Substitutions in a minibinder against an ESAT-6-like protein from Leifsonia

The surface this binder covers is a long, mostly helical face of an ESAT-6-like protein from Leifsonia. Leucines, alanines, a valine and aromatic side chains run along it, with charged residues around them. One end has a pair of arginines, and the other a loop carrying a tryptophan. The binder, 90 residues long, lays its third and fourth helices along this face. All structures and binding effects described here are computed, not measured.

Target sequence: MTEFRVDPDKLEELAGELRRRGERLSEGREVLAKAARGVAGKWSGGARDEFVAAHTRWDQDHRTQVEELAGAAAIAEAAAATYREVDRAVAEMFE

Starting binder sequence: SIKEMIKKLAAKLAKGELTEKEIEEAGKITKDKKIQLAEDLAEVLEEVAEKSEEGEDEKELAKEASVVMALKSILTKAMVKEIIADVLSQ

Modelled complex:
């Protein structure tokens, strides 16, 4: 079943993976944002306003999701640092 | 394909028939295909915009495009949930 053993190096590896996936998510955002800007230029009046509003909401949601990945990575990094401190303290007890 | 999935889910979203199970499954499908998802969404969006070049009802087409944007938000949230679960399960 699930192990409780903590490996600080594994936590740092997971944090790096979360950050790398966040970078790819941001890259995807830029692709769609470019397309949306081109599309917005084809409409006028109320139709354009509705589309721009939808795009703005999406862009805000997307930024929030990128921040969630970065936040999860930061938590994993902080946990790794904490467990390294505990490991050091425990190792010193056996000397 | 992701493009065909986008069109199917967008149609369901427009009818109010998109289910949480379908959203979760889409998140699992796209978690490793972030750039491809964005490219296919952009292509679908551009296809909707091209319909307006024939003088079609701009309000209806803008609504279609807005549904695609709303679907992108839904799929992005589902994808991130699956990414975090996938990475932390290692």
């Amino acid at each position: 079943m699930t192990e409780f053993r903590v490996d600080p190096d594994k936590l740092e590896e997971l944090a790096g993976e979360l950050r790398r996936r966040g970078e790819r998510l941001s890259e995807g955002r830029e692709v769609l944002a470019k397309a949306a800007r081109g599309v917005a230029g084809k409409w006028s009046g109320g139709a354009r306003d509705e589309f721009v509003a939808a795009h703005t909401r999406w862009d805000q949601d997307h930024r929030t999701q990128v921040e969630e990945l970065a936040g999860a990575a930061a938590i994993a990094e902080a946990a790794a640092a904490t467990y390294r401190e505990v490991d050091r303290a425990v190792a010193e007890m056996f000397e | 394909s992701i493009k065909e999935m986008i069109k199917k889910l967008a149609a369901k979203l427009a009818k109010g028939e998109l289910t949480e199970k379908e959203i979760e499954e889409a998140g699992k499908i796209t978690k490793d295909k972030k750039i491809q998802l964005a490219e296919d969404l952009a292509e679908v969006l551009e296809e909707v915009a091209e319909k307006s070049e024939e003088g079609e009802d701009e309000k209806e087409l803008a609504k279609e495009a807005s549904v695609v944007m709303a679907l992108k938000s839904i799929l992005t949230k589902a994808m991130v949930k699956e990414i975090i679960a996938d990475v932390l399960s290692q």

Each step changes the binder and is compared with the parent sequence, meaning the best design up to that point.

The first step puts alanine in place of Lys34, near the start of the binder's third helix, and predicted affinity increases greatly. The lysine lies against the target's Arg21, Arg24 and Leu25, with its positive charge close to that of Arg21. Alanine keeps the contacts with Arg24 and Leu25 and no longer reaches Arg21. The likely benefit is relief of charge repulsion, beside an arginine that forms salt bridges with the binder's Asp32 and Asp86. This variant becomes the parent sequence.

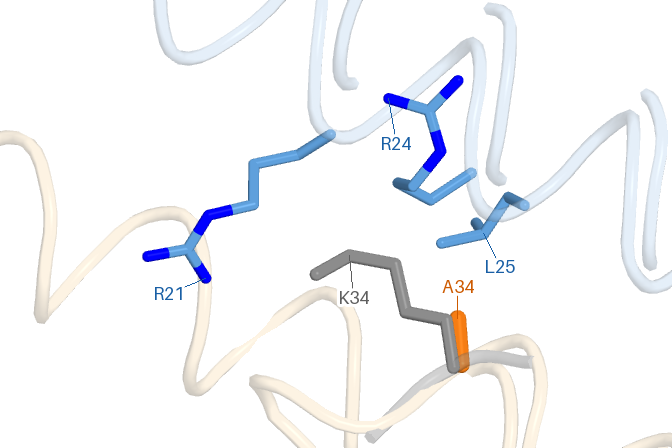
Alanine (orange) in place of the binder's Lys34 (gray), with the target's Arg21, Arg24 and Leu25 in blue. Only one of the repeated predictions is pictured each time, with dashes for its possible hydrogen bonds; the discussion ignores those that don't recur across predictions.

With isoleucine in place of Ala62, on the fourth helix, computed binding goes down. The alanine sits against the target's Trp43 and Ala47. Isoleucine retains only Ala47, and farther along the interface the binder's Ala34 loses touch with target Leu25. A branched side chain probably needs more room than this spot offers and shifts the binder. Ala62 stays.

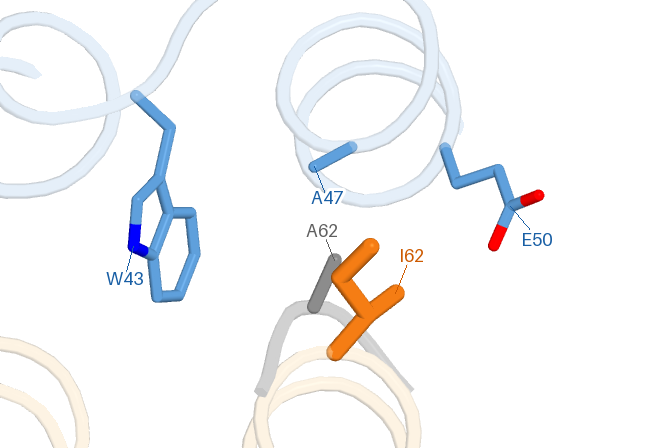
Isoleucine in place of Ala62, beside the target's Trp43, Ala47 and Glu50.

The next step combines arginine in place of Leu45 with valine in place of Leu61, and the result is expected to be a much weaker binder. Leu45, on the third helix, nestles among the target's Ala36, Val39 and Phe51, while Leu61, on the fourth, only grazes target Trp43. The variant cannot be placed reliably on the target, so its contacts are unknown. Putting a charge into a nonpolar patch is the more plausible cause, but the substitutions are not tested separately. Neither is kept.

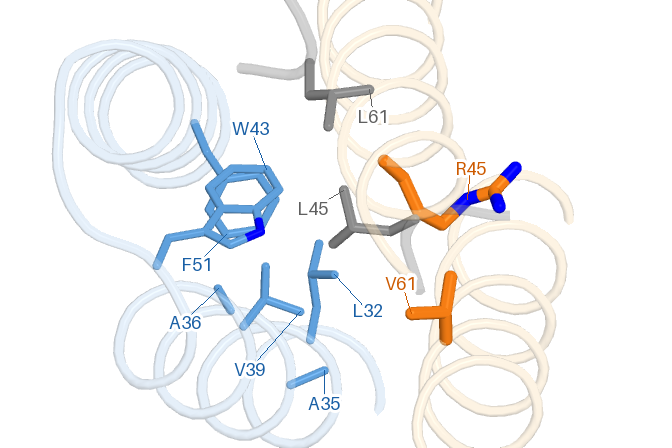
Arginine in place of Leu45 and valine in place of Leu61, with the target's Leu32, Ala35, Ala36, Val39, Trp43 and Phe51.

Glycine in place of Ala65, on the fourth helix, is expected to reduce affinity sharply. The alanine's methyl group rests against the rings of the target's Trp43 and Phe51, and without it there is no trustworthy model of the complex. Glycine would leave a gap there and also tends to destabilize helices, so both effects may contribute. The parent sequence keeps its alanine.

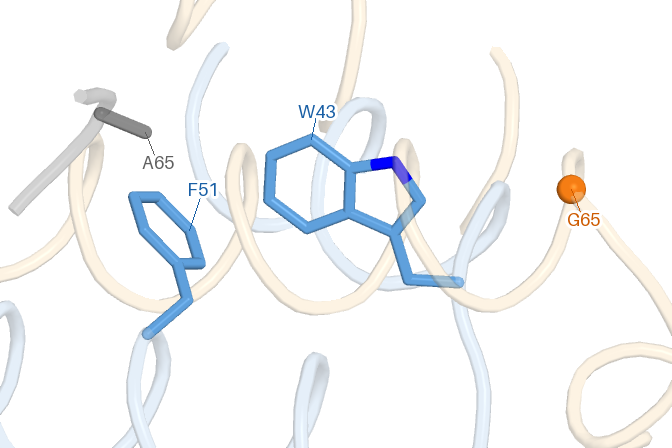
Glycine in place of Ala65, laid onto the parent's pose beside the target's Trp43 and Phe51.

With glutamate in place of Met79, farther along the fourth helix, predicted affinity is far lower. Methionine makes a nonpolar contact with the target's Leu25, whereas the variant has no dependable bound arrangement. A reasonable inference is that a carboxylate loses water next to this leucine and gets little in return. Met79 is retained.

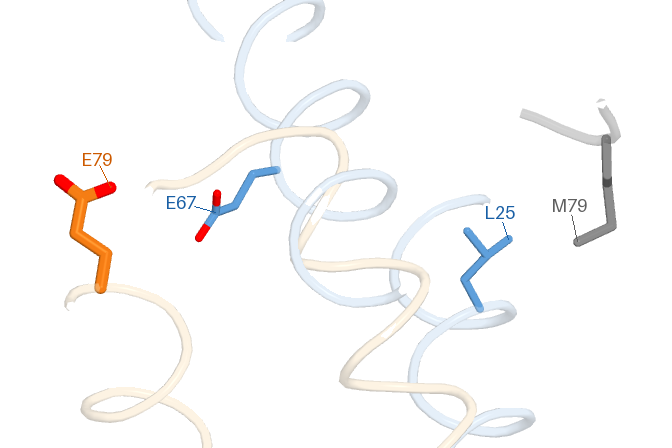
Glutamate in place of Met79, overlaid on the parent's pose with the target's Leu25 and Glu67.

Phenylalanine in place of Leu61 leaves computed binding about the same. Like the leucine, the ring only brushes the target's Trp43. Contacts appear nearby, from the binder's Glu53, Glu58 and Lys63 to the target's Lys42, Ala47 and Glu50 respectively, but bring no clear benefit. The position seems peripheral enough to accept a larger residue, and the parent sequence stands.

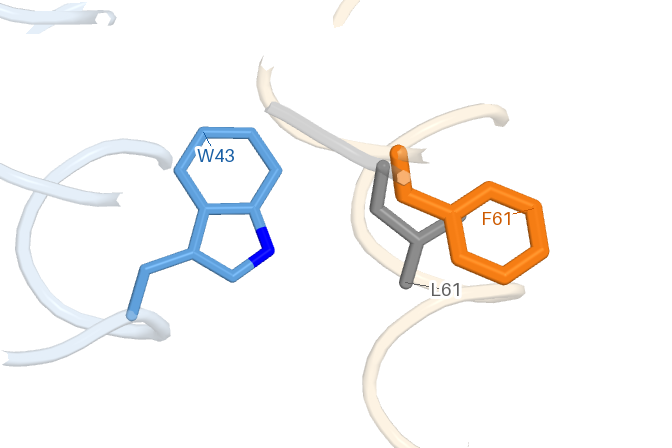
Phenylalanine in place of Leu61, next to the target's Trp43.

Aspartate in place of Glu53, together with tyrosine in place of Ala70, is expected to enhance affinity. Asp53, at the end of the third helix, forms a salt bridge with the target's Lys42, a pairing that Glu53 makes in the starting design but does not hold steadily in the parent. On the fourth helix, neither alanine nor tyrosine at position 70 has a consistent target contact in this comparison, although the binder's Ser73 gains one with target Trp58. The salt bridge is a tempting explanation, but this step alone cannot divide the credit. Both substitutions are carried forward.

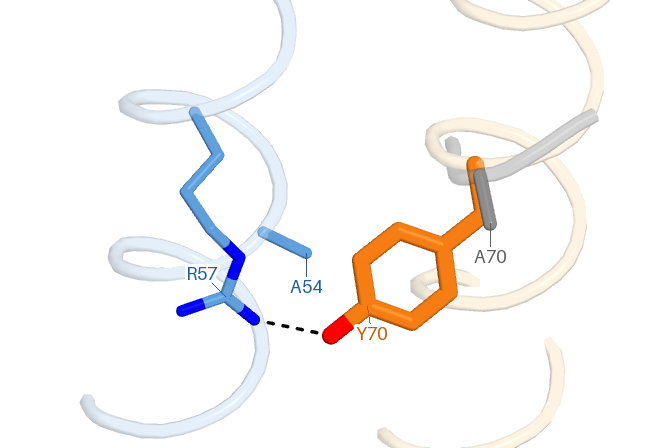
Tyrosine in place of Ala70, with the target's Ala54 and Arg57.

With alanine in place of Lys72, on the fourth helix, computed binding goes up. Lysine leans on the target's Leu32, while alanine makes only glancing contact with Leu32 and Trp58. The binder's Ala42 now meets that leucine, and its Ser73 loses the contact with the tryptophan. Taking a long, charged side chain out of these nonpolar surroundings may lower the cost of burying them and let the third helix settle closer. Ala72 joins the parent sequence.

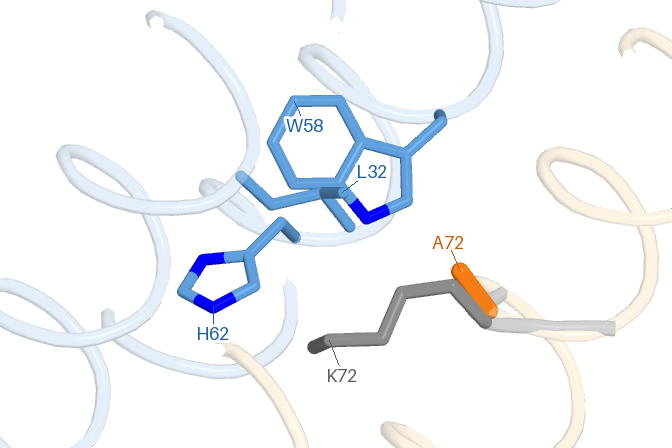
Alanine in place of Lys72, near the target's Leu32, Trp58 and His62.

Tyrosine in place of Lys63, also on the fourth helix, makes no appreciable difference to predicted affinity. Either side chain just skims the target's Glu50, which suggests that the attraction between lysine and glutamate contributes little here. The substitution is not adopted.

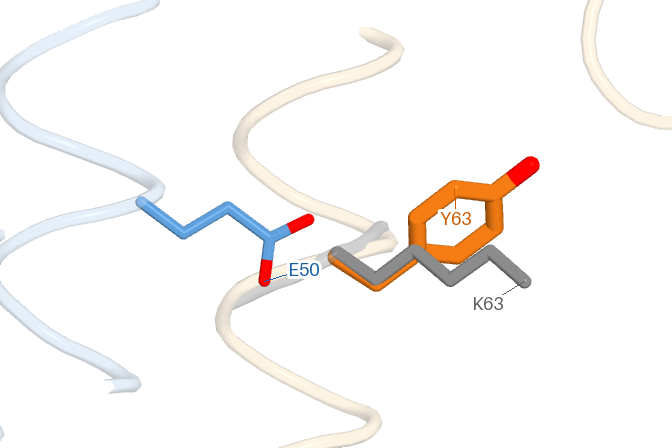
Tyrosine in place of Lys63, beside the target's Glu50.

With leucine in place of Ala38, on the third helix, the design is expected to bind about as well as its parent. Alanine sits over the target's Gly28, and leucine reaches beyond it to Leu32 and His62. The binder's Glu39 and Ala42 also pick up target Val31, and its Thr76 meets target Leu25. However, binder Ala34 comes away from target Arg24 and Leu25, and binder Ile35 from target Glu27. The gains and losses apparently cancel, and Ala38 remains.

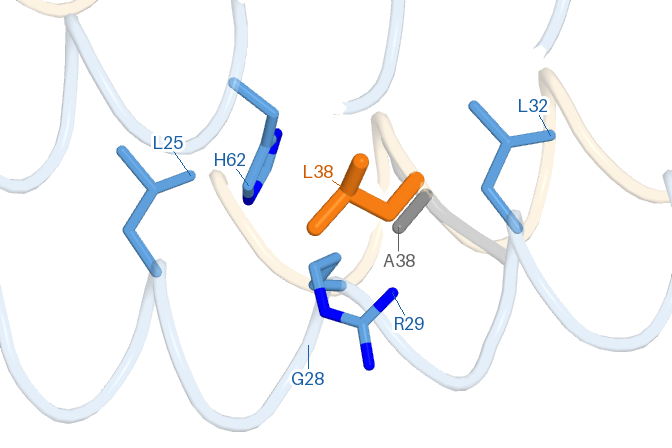
Leucine in place of Ala38, among the target's Leu25, Gly28, Arg29, Leu32 and His62.

Glutamine in place of Met79 leaves predicted affinity essentially unchanged. Contact with the target's Leu25 becomes marginal, and the binder's Ala42 loses target Leu32. Glutamine is nearly the same shape as glutamate, so the earlier large drop probably reflects the negative charge more than the missing methionine, though the parent has changed in between. Methionine stays.

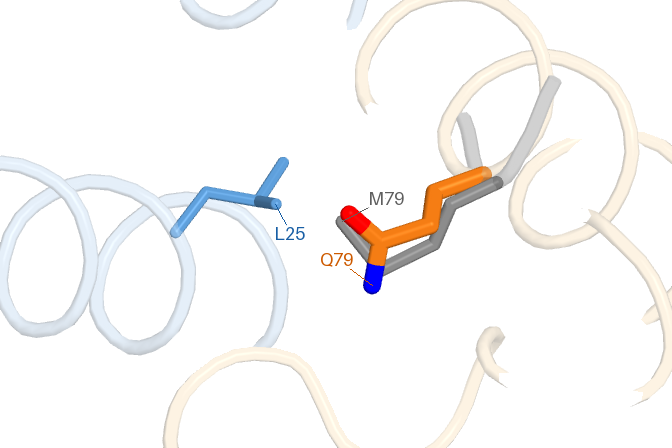
Glutamine in place of Met79, next to the target's Leu25.

With phenylalanine in place of Glu46, on the third helix, computed binding holds level. Glutamate touches the target's Ala35, and the ring covers both Ala35 and Val39, while the binder's Ala42 parts from target Leu32. Extra nonpolar surface here seems to offer no net advantage, and the substitution is set aside.

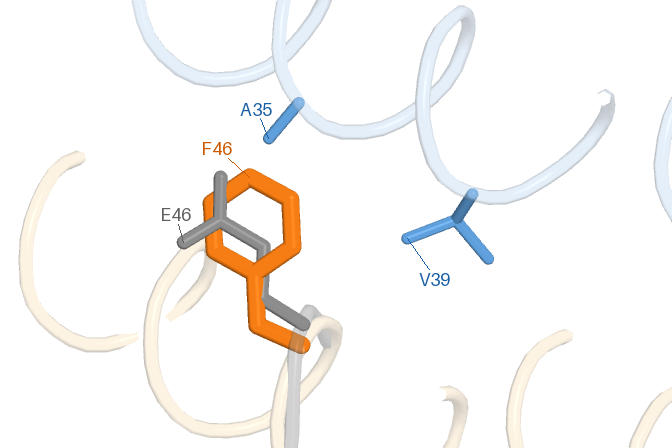
Phenylalanine in place of Glu46, with the target's Ala35 and Val39.

Leucine in place of Ala34 is next paired with phenylalanine in place of Ser66, and predicted affinity decreases. Leu34 keeps the target's Arg24 but exchanges Leu25 for Arg21, and the binder's Met79 also loses Leu25. On the fourth helix, Ser66 lightly touches the target's Glu50, Phe51 and Ala54, whereas the phenylalanine rests on Ala54 alone. Added bulk may ease the binder off target Leu25, but either substitution could be responsible. Both are dropped.

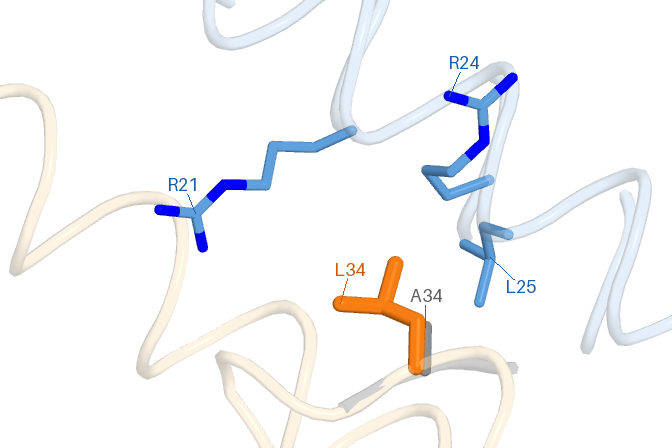
Leucine in place of Ala34, beside the target's Arg21, Arg24 and Leu25.

Proline in place of Ala34 has little effect on computed binding. It touches the target's Arg24 and Leu25 just as alanine does. Proline is compact and uncharged, and it is often tolerated in the first turn of a helix, which probably explains its fit here. The parent sequence keeps Ala34.

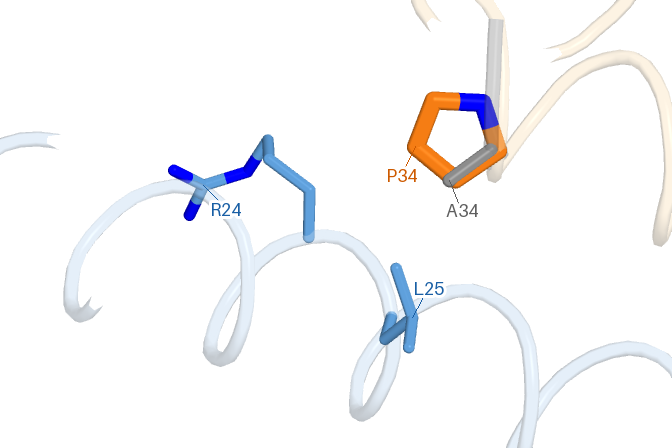
Proline in place of Ala34, with the target's Arg24 and Leu25.

With glutamate in place of Asp53, restoring the starting residue, predicted affinity is about the same. Both acids form the salt bridge with the target's Lys42 in this comparison. That points to Tyr70 as the likelier source of the earlier paired gain, although the contacts at that step do not show why, and Ala72 has been added since. Asp53 is retained.

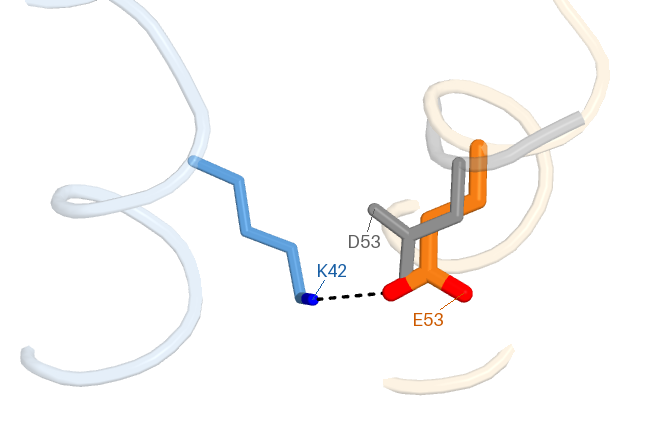
Glutamate in place of Asp53, next to the target's Lys42.

Histidine in place of Glu58 and asparagine in place of Ser66, both on the fourth helix, together leave computed binding much as it is. Histidine lies against the target's Trp43 as glutamate does, and asparagine trades serine's light contacts for a firmer one with target Ala54. The binder's Ile84 gains the target's Ala72, while binder Ala34 loses target Leu25. These polar replacements appear to be tolerated as a pair, but they are not carried forward.

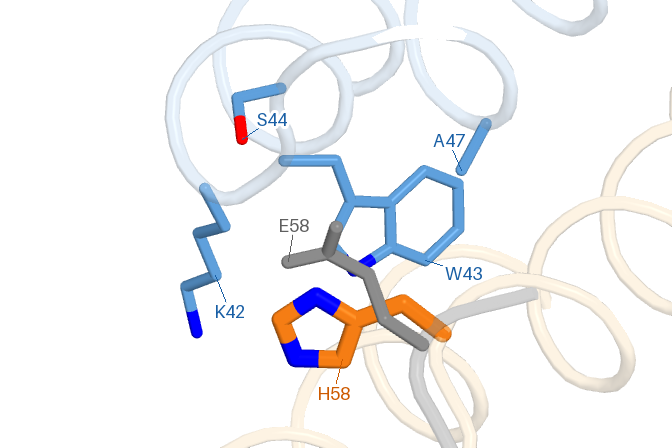
Histidine in place of Glu58, near the target's Lys42, Trp43, Ser44 and Ala47.

Alanine in place of Val80, late in the fourth helix, is expected neither to enhance nor to reduce affinity appreciably. Valine touches the target's Leu25, Gln65 and Leu69, and alanine keeps only Gln65. The binder's Ala72 meanwhile settles against target Trp58, which may compensate, or the valine's contacts may simply count for little. Val80 stays.

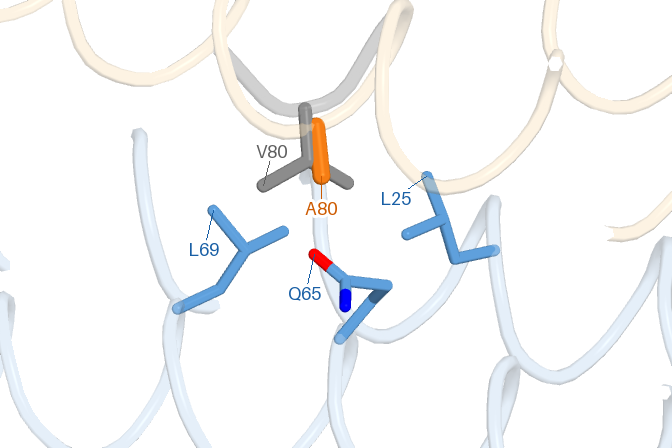
Alanine in place of Val80, with the target's Leu25, Gln65 and Leu69.

The best design overall has alanine in place of Lys34, aspartate in place of Glu53, tyrosine in place of Ala70 and alanine in place of Lys72. It is expected to be a much stronger binder than the starting design. Its interface is modelled with confidence, and in that model Tyr70 rests on the target's Ala54.

Final binder sequence: SIKEMIKKLAAKLAKGELTEKEIEEAGKITKDKAIQLAEDLAEVLEEVAEKSDEGEDEKELAKEASVVMYLASILTKAMVKEIIADVLSQ

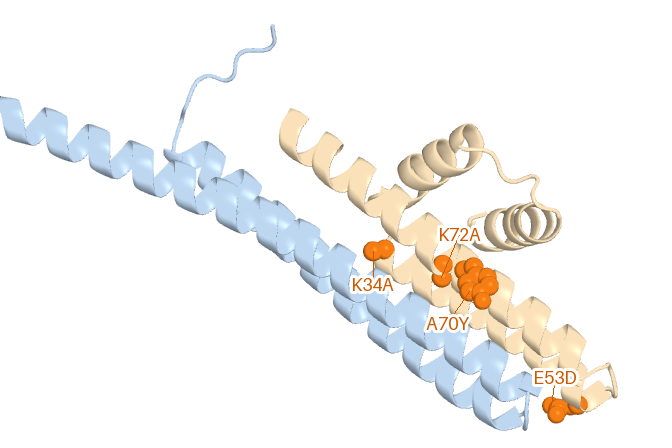
The whole final complex, with the target in pale blue, the binder in pale orange and the side chains that differ from the start as orange spheres.

Against this target, the predictions favor a nonpolar center with acidic partners for the basic residues at either end. The binder's Leu45 covers the target's Ala35, Ala36, Val39 and Phe51, and its Met69, never varied here, spans the target's Leu32, Phe51, Ala54, His55 and Trp58. Binder Asp32 and Asp86, also untested, pair with target Arg21, and either acid at binder position 53 can pair with target Lys42. Tyrosine at binder position 70 is probably helpful.

Where the chains come close, the predictions favor small, uncharged binder residues: alanine at 62 and 65 against the target's Trp43, alanine at 72 near its Leu32, and alanine or proline at 34 beside its arginines. Larger side chains at binder positions 38, 46, 61 and 63 bring no computed gain. The substitutions to avoid are lysine at 34 or 72, glutamate at 79, isoleucine at 62 and glycine at 65, and, less certainly, arginine at 45 and added bulk at 34 and 66 together.